Target, bacterial 2-dehydro-3-deoxy-phosphogluconate aldolase: MGKVRVVPVLTIEDAESAPNLVSALVAGGLRVVEVTLRTPAALQAIQRAANEVADAVVGAGSVTSSSAVGIAIDAGAQFIVSPGLDEGVITACLDRGVAVIPGIATASELLHAIALGVDVVKLFPAEVVGGPAMISALSAVWPDVRFMPTGGISATNARNYFTLPQVLAVGGSWMVSSSAVGTGDWASITASAVTALELTRELP

Starting nanobody, numbered sequentially: QLQLVESGGGLVQAGGSLRLSCTASGSTYYMGWFRQGPGKEREFVAVISRFIGSTYYVDSVKGRFTISRDNAKNTLYLQMNSLKSEDTAVYYCAATDTFFRLIDYWGKGTRVTVSS

Structure prediction before any mutation:
């Protein structure tokens, strides 16, 4: 699998659109996607995308309990993202052999995530808690930990994260226009995915 | 394609020890062990992370089994002590080359038989 640097975070209102949306993102080079559990359509959207888009890696986001882990995995989620740190979520994922990226916002949460067996974490909500400066501060103490910052990231600030060697990828939704999804403009979604990837290639 | 080759299985008396090895054909993120006992579904045993080497074990093996890895050799180990008859299984190495998956590639397995 090629190096993954941008992970679209999708809030899907209509499960029927999920395969086309995810296919459009894959066509633009963004093959790893996170579907949040914040809508009634989310589980069906995960199932449709995971079953119908063979080149995609489809994860579930906004997973906040161990029972939600089971439900998401049964729907077809290939990895789990939580907005915060919960031992039940982490252990449920590891017991099922499924990757988990827990959200952290503090040094204590990071320490707990490490103790529970993960070394790749989501900084969330990244822009609210200090963004690149927070990652630099945590990395000075834990140089081996890796980050996927998410929250408030856009085309205008994503490059600030890519300059940090501990950042493996960023999560965000700036490449997914709700109006393009609503009108079925998949070519526009693909173009936006290509543009998002360009941000990873122009590092000084 | 990442290839995984296990070794070290065999016949051992209860209370004995065995050390399993698994060599990967390339760099990995997560590596782990699963096992399948007679008439049972495959179950998780242990996993180890790449960067800091954090470990997680199923409760039934805690204190008896130790997972470790040597990233320079792309090799995973499972030290199994105080073996019990219920540890009898085919043990599978699992690994991935991305941090978005724990399990992407499987070995063929190595058989461990614990006799009483």
């Amino acid at each position: 699998m090629g190096k993954v640097r941008v992970v679209p975070v999708l809030t899907i209102e209509d499960a029927e659109s999920a395969p086309n949306l995810v296919s459009a993102l894959v066509a633009g080079g963004l093959r790893v996607v996170e579907v949040t559990l914040r809508t009634p359509a989310a589980l069906q959207a995960i199932q449709r995308a995971a079953n119908e888009v063979a080149d995609a890696v489809v994860g579930a986001g906004s997973v906040t309990s161990s029972s939600a882990v089971g439900i998401a995995i049964d729907a077809g989620a290939q990895f789990i993202v939580s907005p915060g740190l919960d031992e039940g979520v982490i252990t449920a994922c590891l017991d099922r052999g499924v990757a988990v990226i827990p959200g952290i916002a503090t040094a204590s949460e990071l320490l707990h995530a490490i103790a529970l067996g993960v070394d790749v974490v989501k900084l969330f909500p990244a822009e609210v808690v200090g963004g690149p400066a927070m990652i630099s501060a945590l990395s000075a103490v834990w140089p081996d930990v890796r980050f996927m910052p998410t929250g408030g990231i856009s085309a205008t600030n994503a490059r600030n994260y890519f300059t940090l060697p501990q950042v493996l990828a960023v999560g965000g939704s700036w490449m997914v226009s709700s109006s393009a999804v609503g009108t079925g403009d998949w070519a526009s979604i693909t173009a936006s995915a290509v543009t998002a990837l360009e941000l990873t290639r122009e590092l000084p | 394609q990442l290839q995984l080759v296990e070794s070290g299985g065999g016949l051992v008396q209860a209370g004995g020890s065995l050390r399993l090895s698994c060599t990967a054909s390339g760099s990995t993120y997560y590596m782990g062990w699963f096992r399948q006992g007679p008439g049972k579904e495959r179950e998780f045993v242990a996993v180890i992370s790449r960067f800091i080497g954090s470990t997680y074990y199923v409760d039934s093996v805690k204190g008896r089994f130790t997972i470790s890895r040597d990233n320079a050799k792309n090799t995973l180990y499972l030290q199994m002590n105080s073996l019990k008859s219920e540890d009898t299984a085919v043990y599978y190495c699992a690994a991935t080359d991305t941090f978005f998956r724990l399990i992407d590639y499987w070995g063929k397995g190595t058989r461990v038989t614990v006799s009483s």

All structures and outcomes here are computed predictions, so experiments might show something different.

## Design 1: Thr98Ile

What does Thr98Ile do in the binder's third recognition loop, CDR3?

Result: It is predicted to impair binding. Thr98 has no stable target contact, and the variant cannot be placed reliably, so contacts leave the loss unexplained.

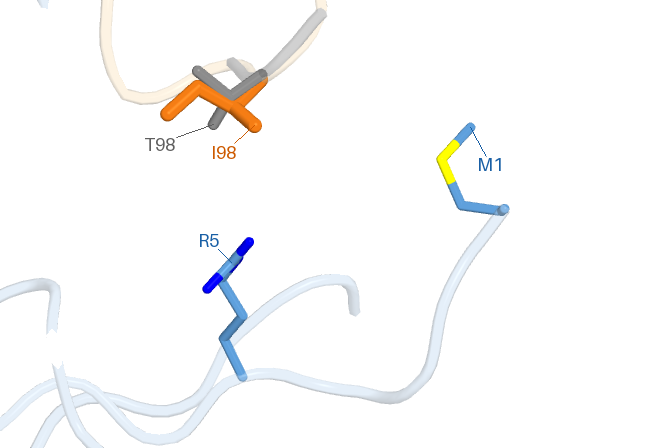
Thr98Ile, with the old side chain gray, the new one orange, and target Met1 and Arg5 blue. These views use one predicted model apiece and draw its polar contacts as dashes; the text follows the consensus of the predictions, so the two can differ.

## Design 2: Arg101Pro

How does Arg101Pro, also in CDR3, fare?

Result: It ranks far lower than the parent, still the starting nanobody. Arg101 only grazes target Gln78 and Ala99, and the variant's binding mode is uncertain. Proline restricts the backbone and may distort the loop.

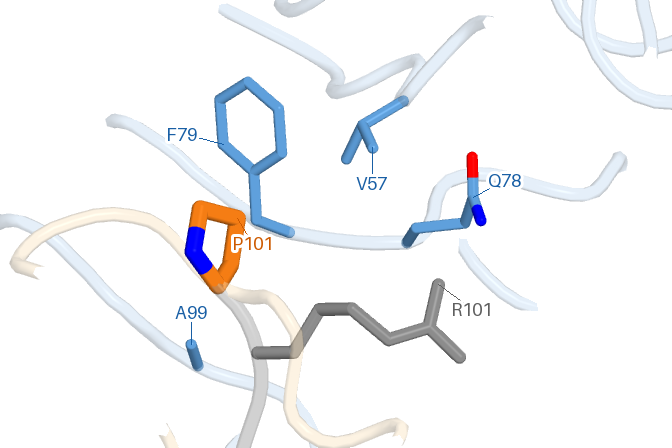
Arg101Pro beside target Val57, Gln78, Phe79 and Ala99.

## Design 3: Phe99Ile

What happens when Phe99Ile trades a CDR3 ring for a branched side chain?

Result: Predicted affinity increases greatly, and this design becomes the parent. Phe99 lies against target Ile101, Val120 and Leu168, while isoleucine keeps only the last two. The smaller hydrophobic group may fit this patch with less crowding.

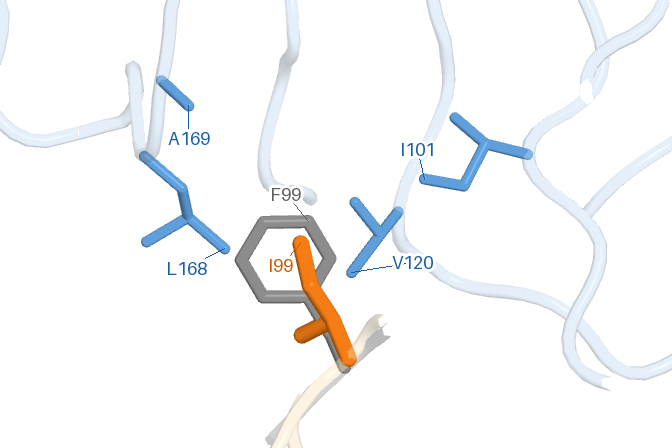
Phe99Ile with target Ile101, Val120, Leu168 and Ala169.

## Design 4: Tyr30Gln

How does the binder respond to Tyr30Gln in CDR1?

Result: It comes out far behind in the prediction. Tyr30 brushes target Val100, Gly117 and Val118; glutamine brushes only Gly117. Despite some new packing elsewhere, binder Tyr56 loses its hydrogen bond to target Asp95, and binder Phe51 leaves target Leu168, suggesting an indirect cost.

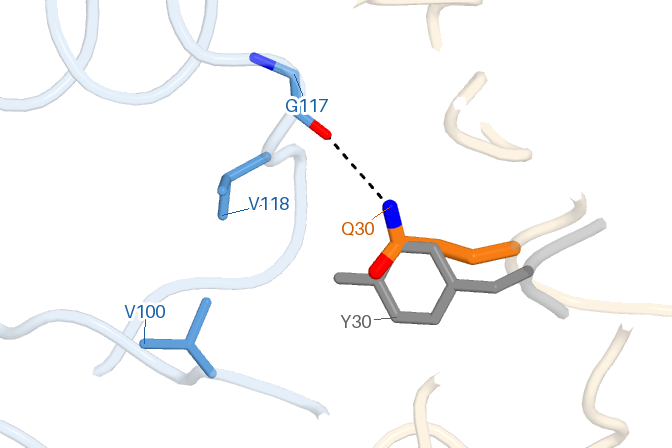
Tyr30Gln near target Val100, Gly117 and Val118.

## Design 5: Ser54Asp

What follows when Ser54Asp adds negative charge to CDR2?

Result: Predicted affinity decreases sharply. Ser54 hydrogen-bonds to the target backbone at Ile114 and touches Gly117 and Val118. The variant has no dependable placement, but repulsion from nearby target Asp119 is a plausible cause.

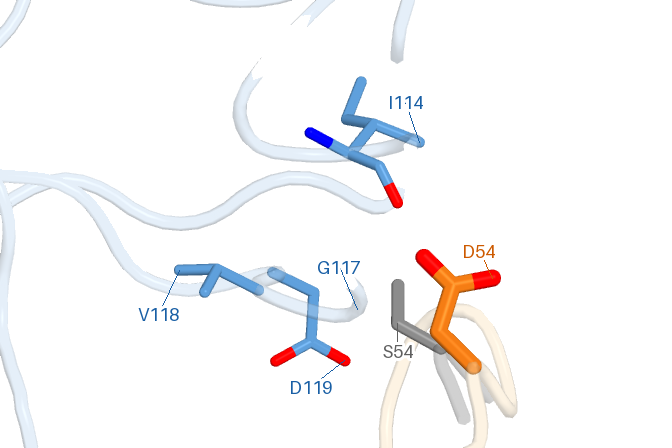
Ser54Asp with target Ile114, Gly117, Val118 and Asp119.

## Design 6: Tyr56Gly

What does Tyr56Gly change at the edge of CDR2?

Result: The design ranks lower. Tyr56 covers target Thr91, Leu94 and Asp95 on a helix and hydrogen-bonds to Asp95, whereas glycine holds no lasting contact. Binder Ser54 also loses its hydrogen bond, so the ring may steady its neighbors.

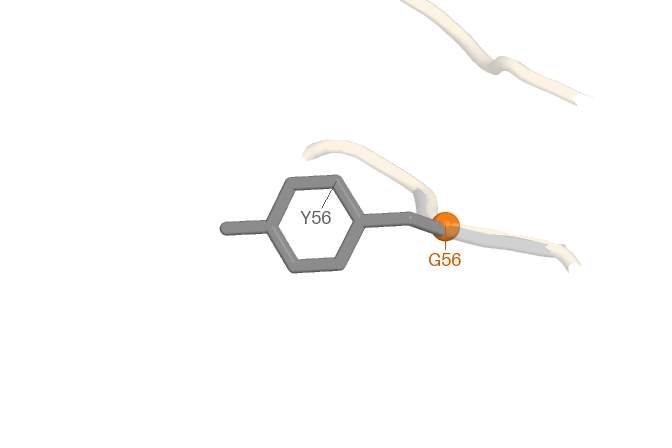
Tyr56Gly, with the old binder overlaid on the new pose and no target residue close enough to draw.

## Design 7: Leu102Arg

How does Leu102Arg, placing a long, charged side chain in CDR3, compare?

Result: It is predicted to improve binding and is carried forward. Leucine touches target Leu94 and Gly97 through Ala99. Arginine keeps Val98, hydrogen-bonds to the target backbone at Ile73 and Ala77, and pairs backbones with Gln78. Binder Ile103 gains a backbone bond to target Gly97. These bonds probably outweigh the losses, including binder Tyr56's bond to target Asp95.

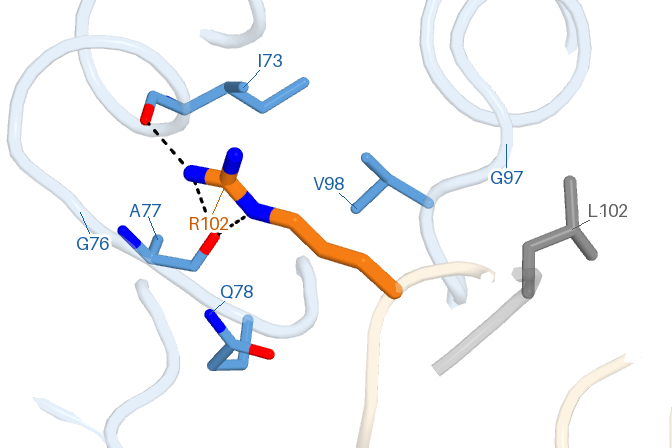
Leu102Arg near target Ile73, Ala77, Gln78 and Val98, with the old binder overlaid on the new pose.

## Design 8: Ser49Ile

What is the effect of Ser49Ile in CDR2?

Result: The design falls far behind the parent in the prediction. Ser49 hydrogen-bonds to target Asp119, which an isoleucine side chain cannot do. Covering that charge with hydrocarbon may be costly, though no reliable complex emerges to show it.

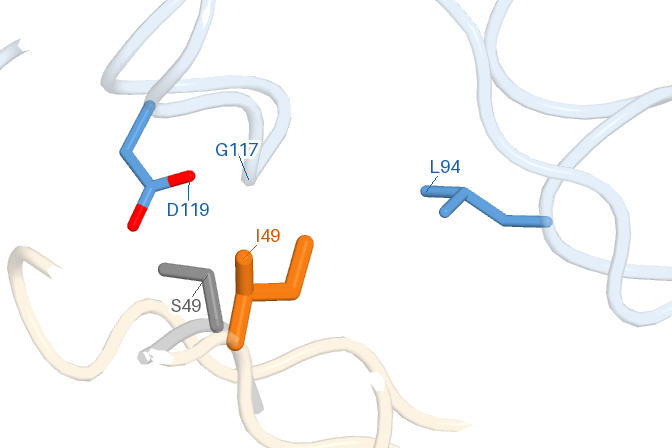
Ser49Ile beside target Leu94, Gly117 and Asp119.

## Design 9: Ser54Ile

Where does Ser54Ile, a hydrophobic substitution in CDR2, rank?

Result: It ranks much lower. Isoleucine still touches target Ile114 and Gly117 but loses serine's hydrogen bond, and contacts shift elsewhere. Its branched bulk may sit poorly against the target backbone.

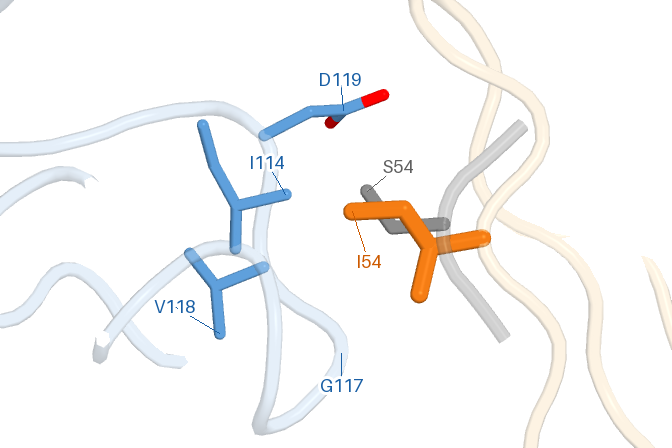
Ser54Ile with target Ile114, Gly117, Val118 and Asp119.

## Design 10: Phe100His

What happens when Phe100His makes a CDR3 ring more polar?

Result: Predicted affinity decreases. Phe100 nestles among target Val4, Val7, Val32, Phe79, Ile101 and Met148, mostly on strands. Histidine loses Val7 and Ile101 and probably suits these oily surroundings less well.

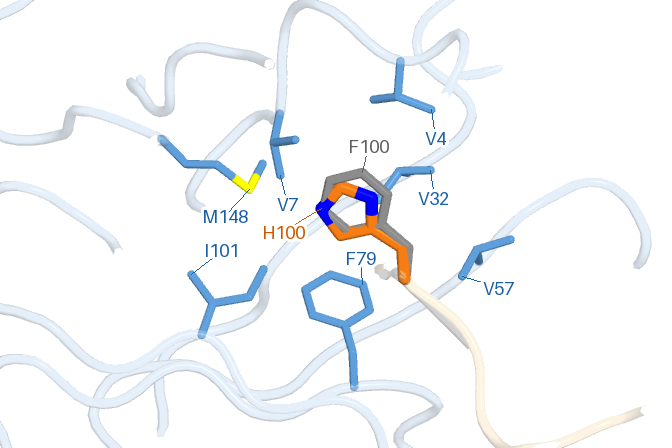
Phe100His among target Val4, Val7, Val32, Phe79, Ile101 and Met148.

## Design 11: Phe51Gly

How does Phe51Gly, removing a CDR2 side chain, fare?

Result: The substitution is predicted to impair binding. The backbone hydrogen bond to target Asp119 survives, but packing against target Asp119, Val120, Asp144 and Arg146 disappears, which likely explains the drop.

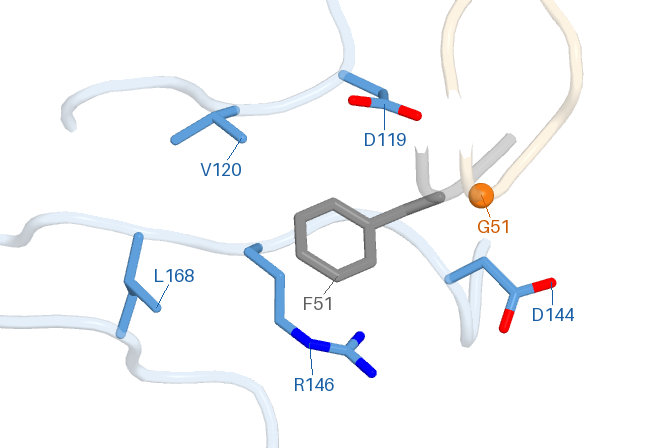
Phe51Gly beside target Asp119, Val120, Asp144 and Arg146.

## Design 12: Ser49Gln

What does Ser49Gln, lengthening a polar CDR2 side chain, do?

Result: It comes out ahead in the prediction and becomes the parent. Serine hydrogen-bonds to target Asp119; glutamine instead bonds to the target backbone at Gly117 while resting against Val118 and Asp119. Binder Tyr30 also gains a bond to the backbone of target Leu94. Extra reach seems useful when the side chain stays polar.

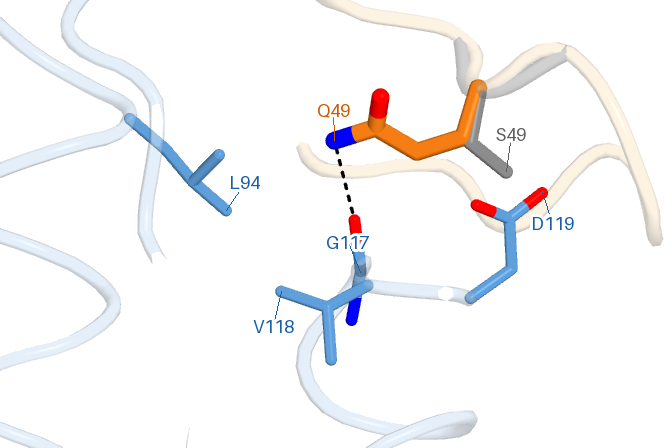
Ser49Gln with target Leu94, Gly117, Val118 and Asp119.

## Design 13: Tyr30Arg

What follows when Tyr30Arg brings positive charge to CDR1?

Result: Predicted affinity is about unchanged, and the parent stays. Arginine gives up tyrosine's bond to target Leu94 and contact with Gly97, touching Ala99 instead. An added hydrogen bond from binder Arg102 to target Gln78 may compensate.

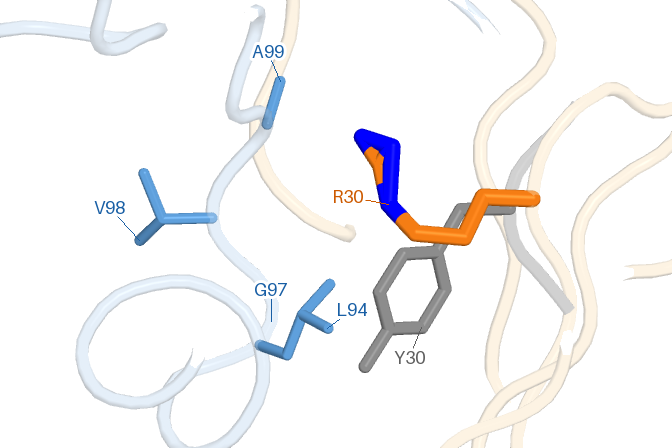
Tyr30Arg near target Leu94, Gly97, Val98 and Ala99.

## Design 14: Ser54Pro

How does Ser54Pro, constraining the CDR2 backbone, compare?

Result: It ranks about level with the parent and is not kept. Serine's hydrogen bond, now to the backbone of target Val118, is lost. Proline retains packing against target Gly117 and Val118 and adds Ile114 and Asp119, so its compact ring may offset the missing bond.

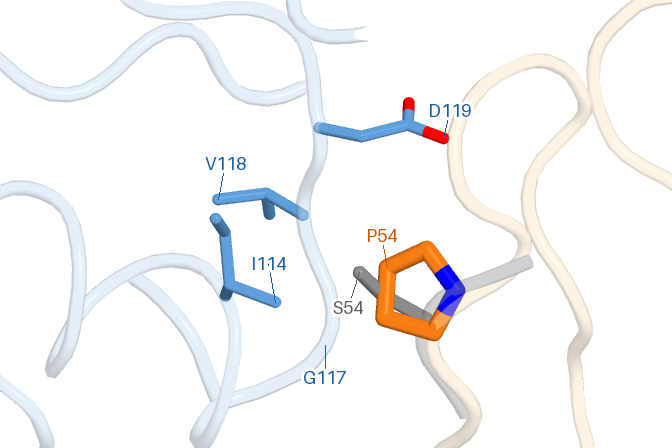
Ser54Pro beside target Ile114, Gly117, Val118 and Asp119.

## Design 15: Phe51Tyr

What changes when Phe51Tyr adds a hydroxyl in CDR2?

Result: Predicted binding holds roughly steady, and phenylalanine remains. Both residues contact target Asp119, Val120, Arg146 and Leu168 and make the backbone bond to Asp119. The hydroxyl appears to add little.

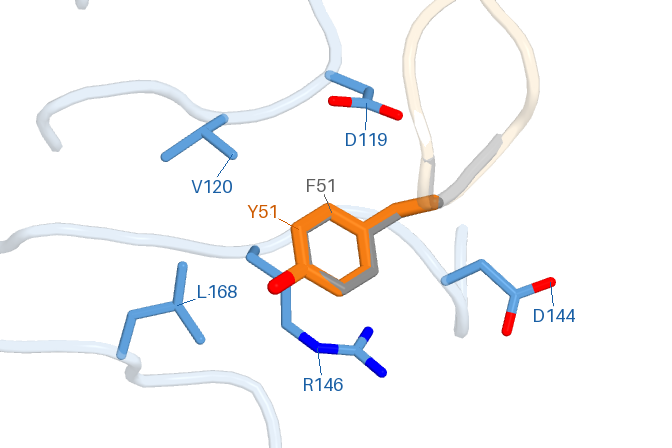
Phe51Tyr with target Asp119, Val120, Arg146 and Leu168.

## The final design

Design 12 is the best overall, combining Ser49Gln, Phe99Ile and Leu102Arg. It ranks far higher than the start, and its interface is predicted with confidence.

Final sequence: QLQLVESGGGLVQAGGSLRLSCTASGSTYYMGWFRQGPGKEREFVAVIQRFIGSTYYVDSVKGRFTISRDNAKNTLYLQMNSLKSEDTAVYYCAATDTIFRRIDYWGKGTRVTVSS

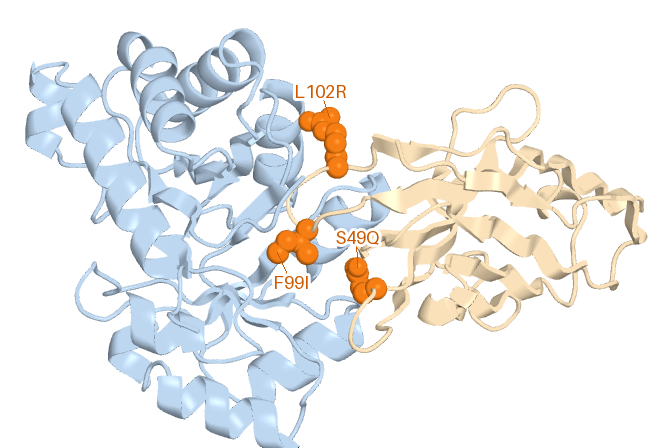
The final complex, with the target pale blue, the binder pale orange and the substituted side chains as orange spheres.

## What this target wants

The predictions favor a hydrophobic CDR3 anchor flanked by hydrogen bonds to the target's backbone. Binder Phe100 fills the nonpolar patch on the target's strands, and isoleucine suits neighboring position 99 far better than phenylalanine. Arginine at 102 reaches the backbone of target Ile73 and Ala77.

Around target Gly117 to Asp119, the favored binder has polar glutamine at 49, an aromatic ring at 51, and compact serine or proline at 54. It also keeps Tyr56 against the target helix bearing Leu94. Binder position 30 accepts tyrosine or arginine, although glutamine fares poorly in an earlier parent.

The predictions disfavor isoleucine at binder positions 49, 54 and 98, aspartate at 54, glycine at 51 or 56, histidine at 100, and proline at 101.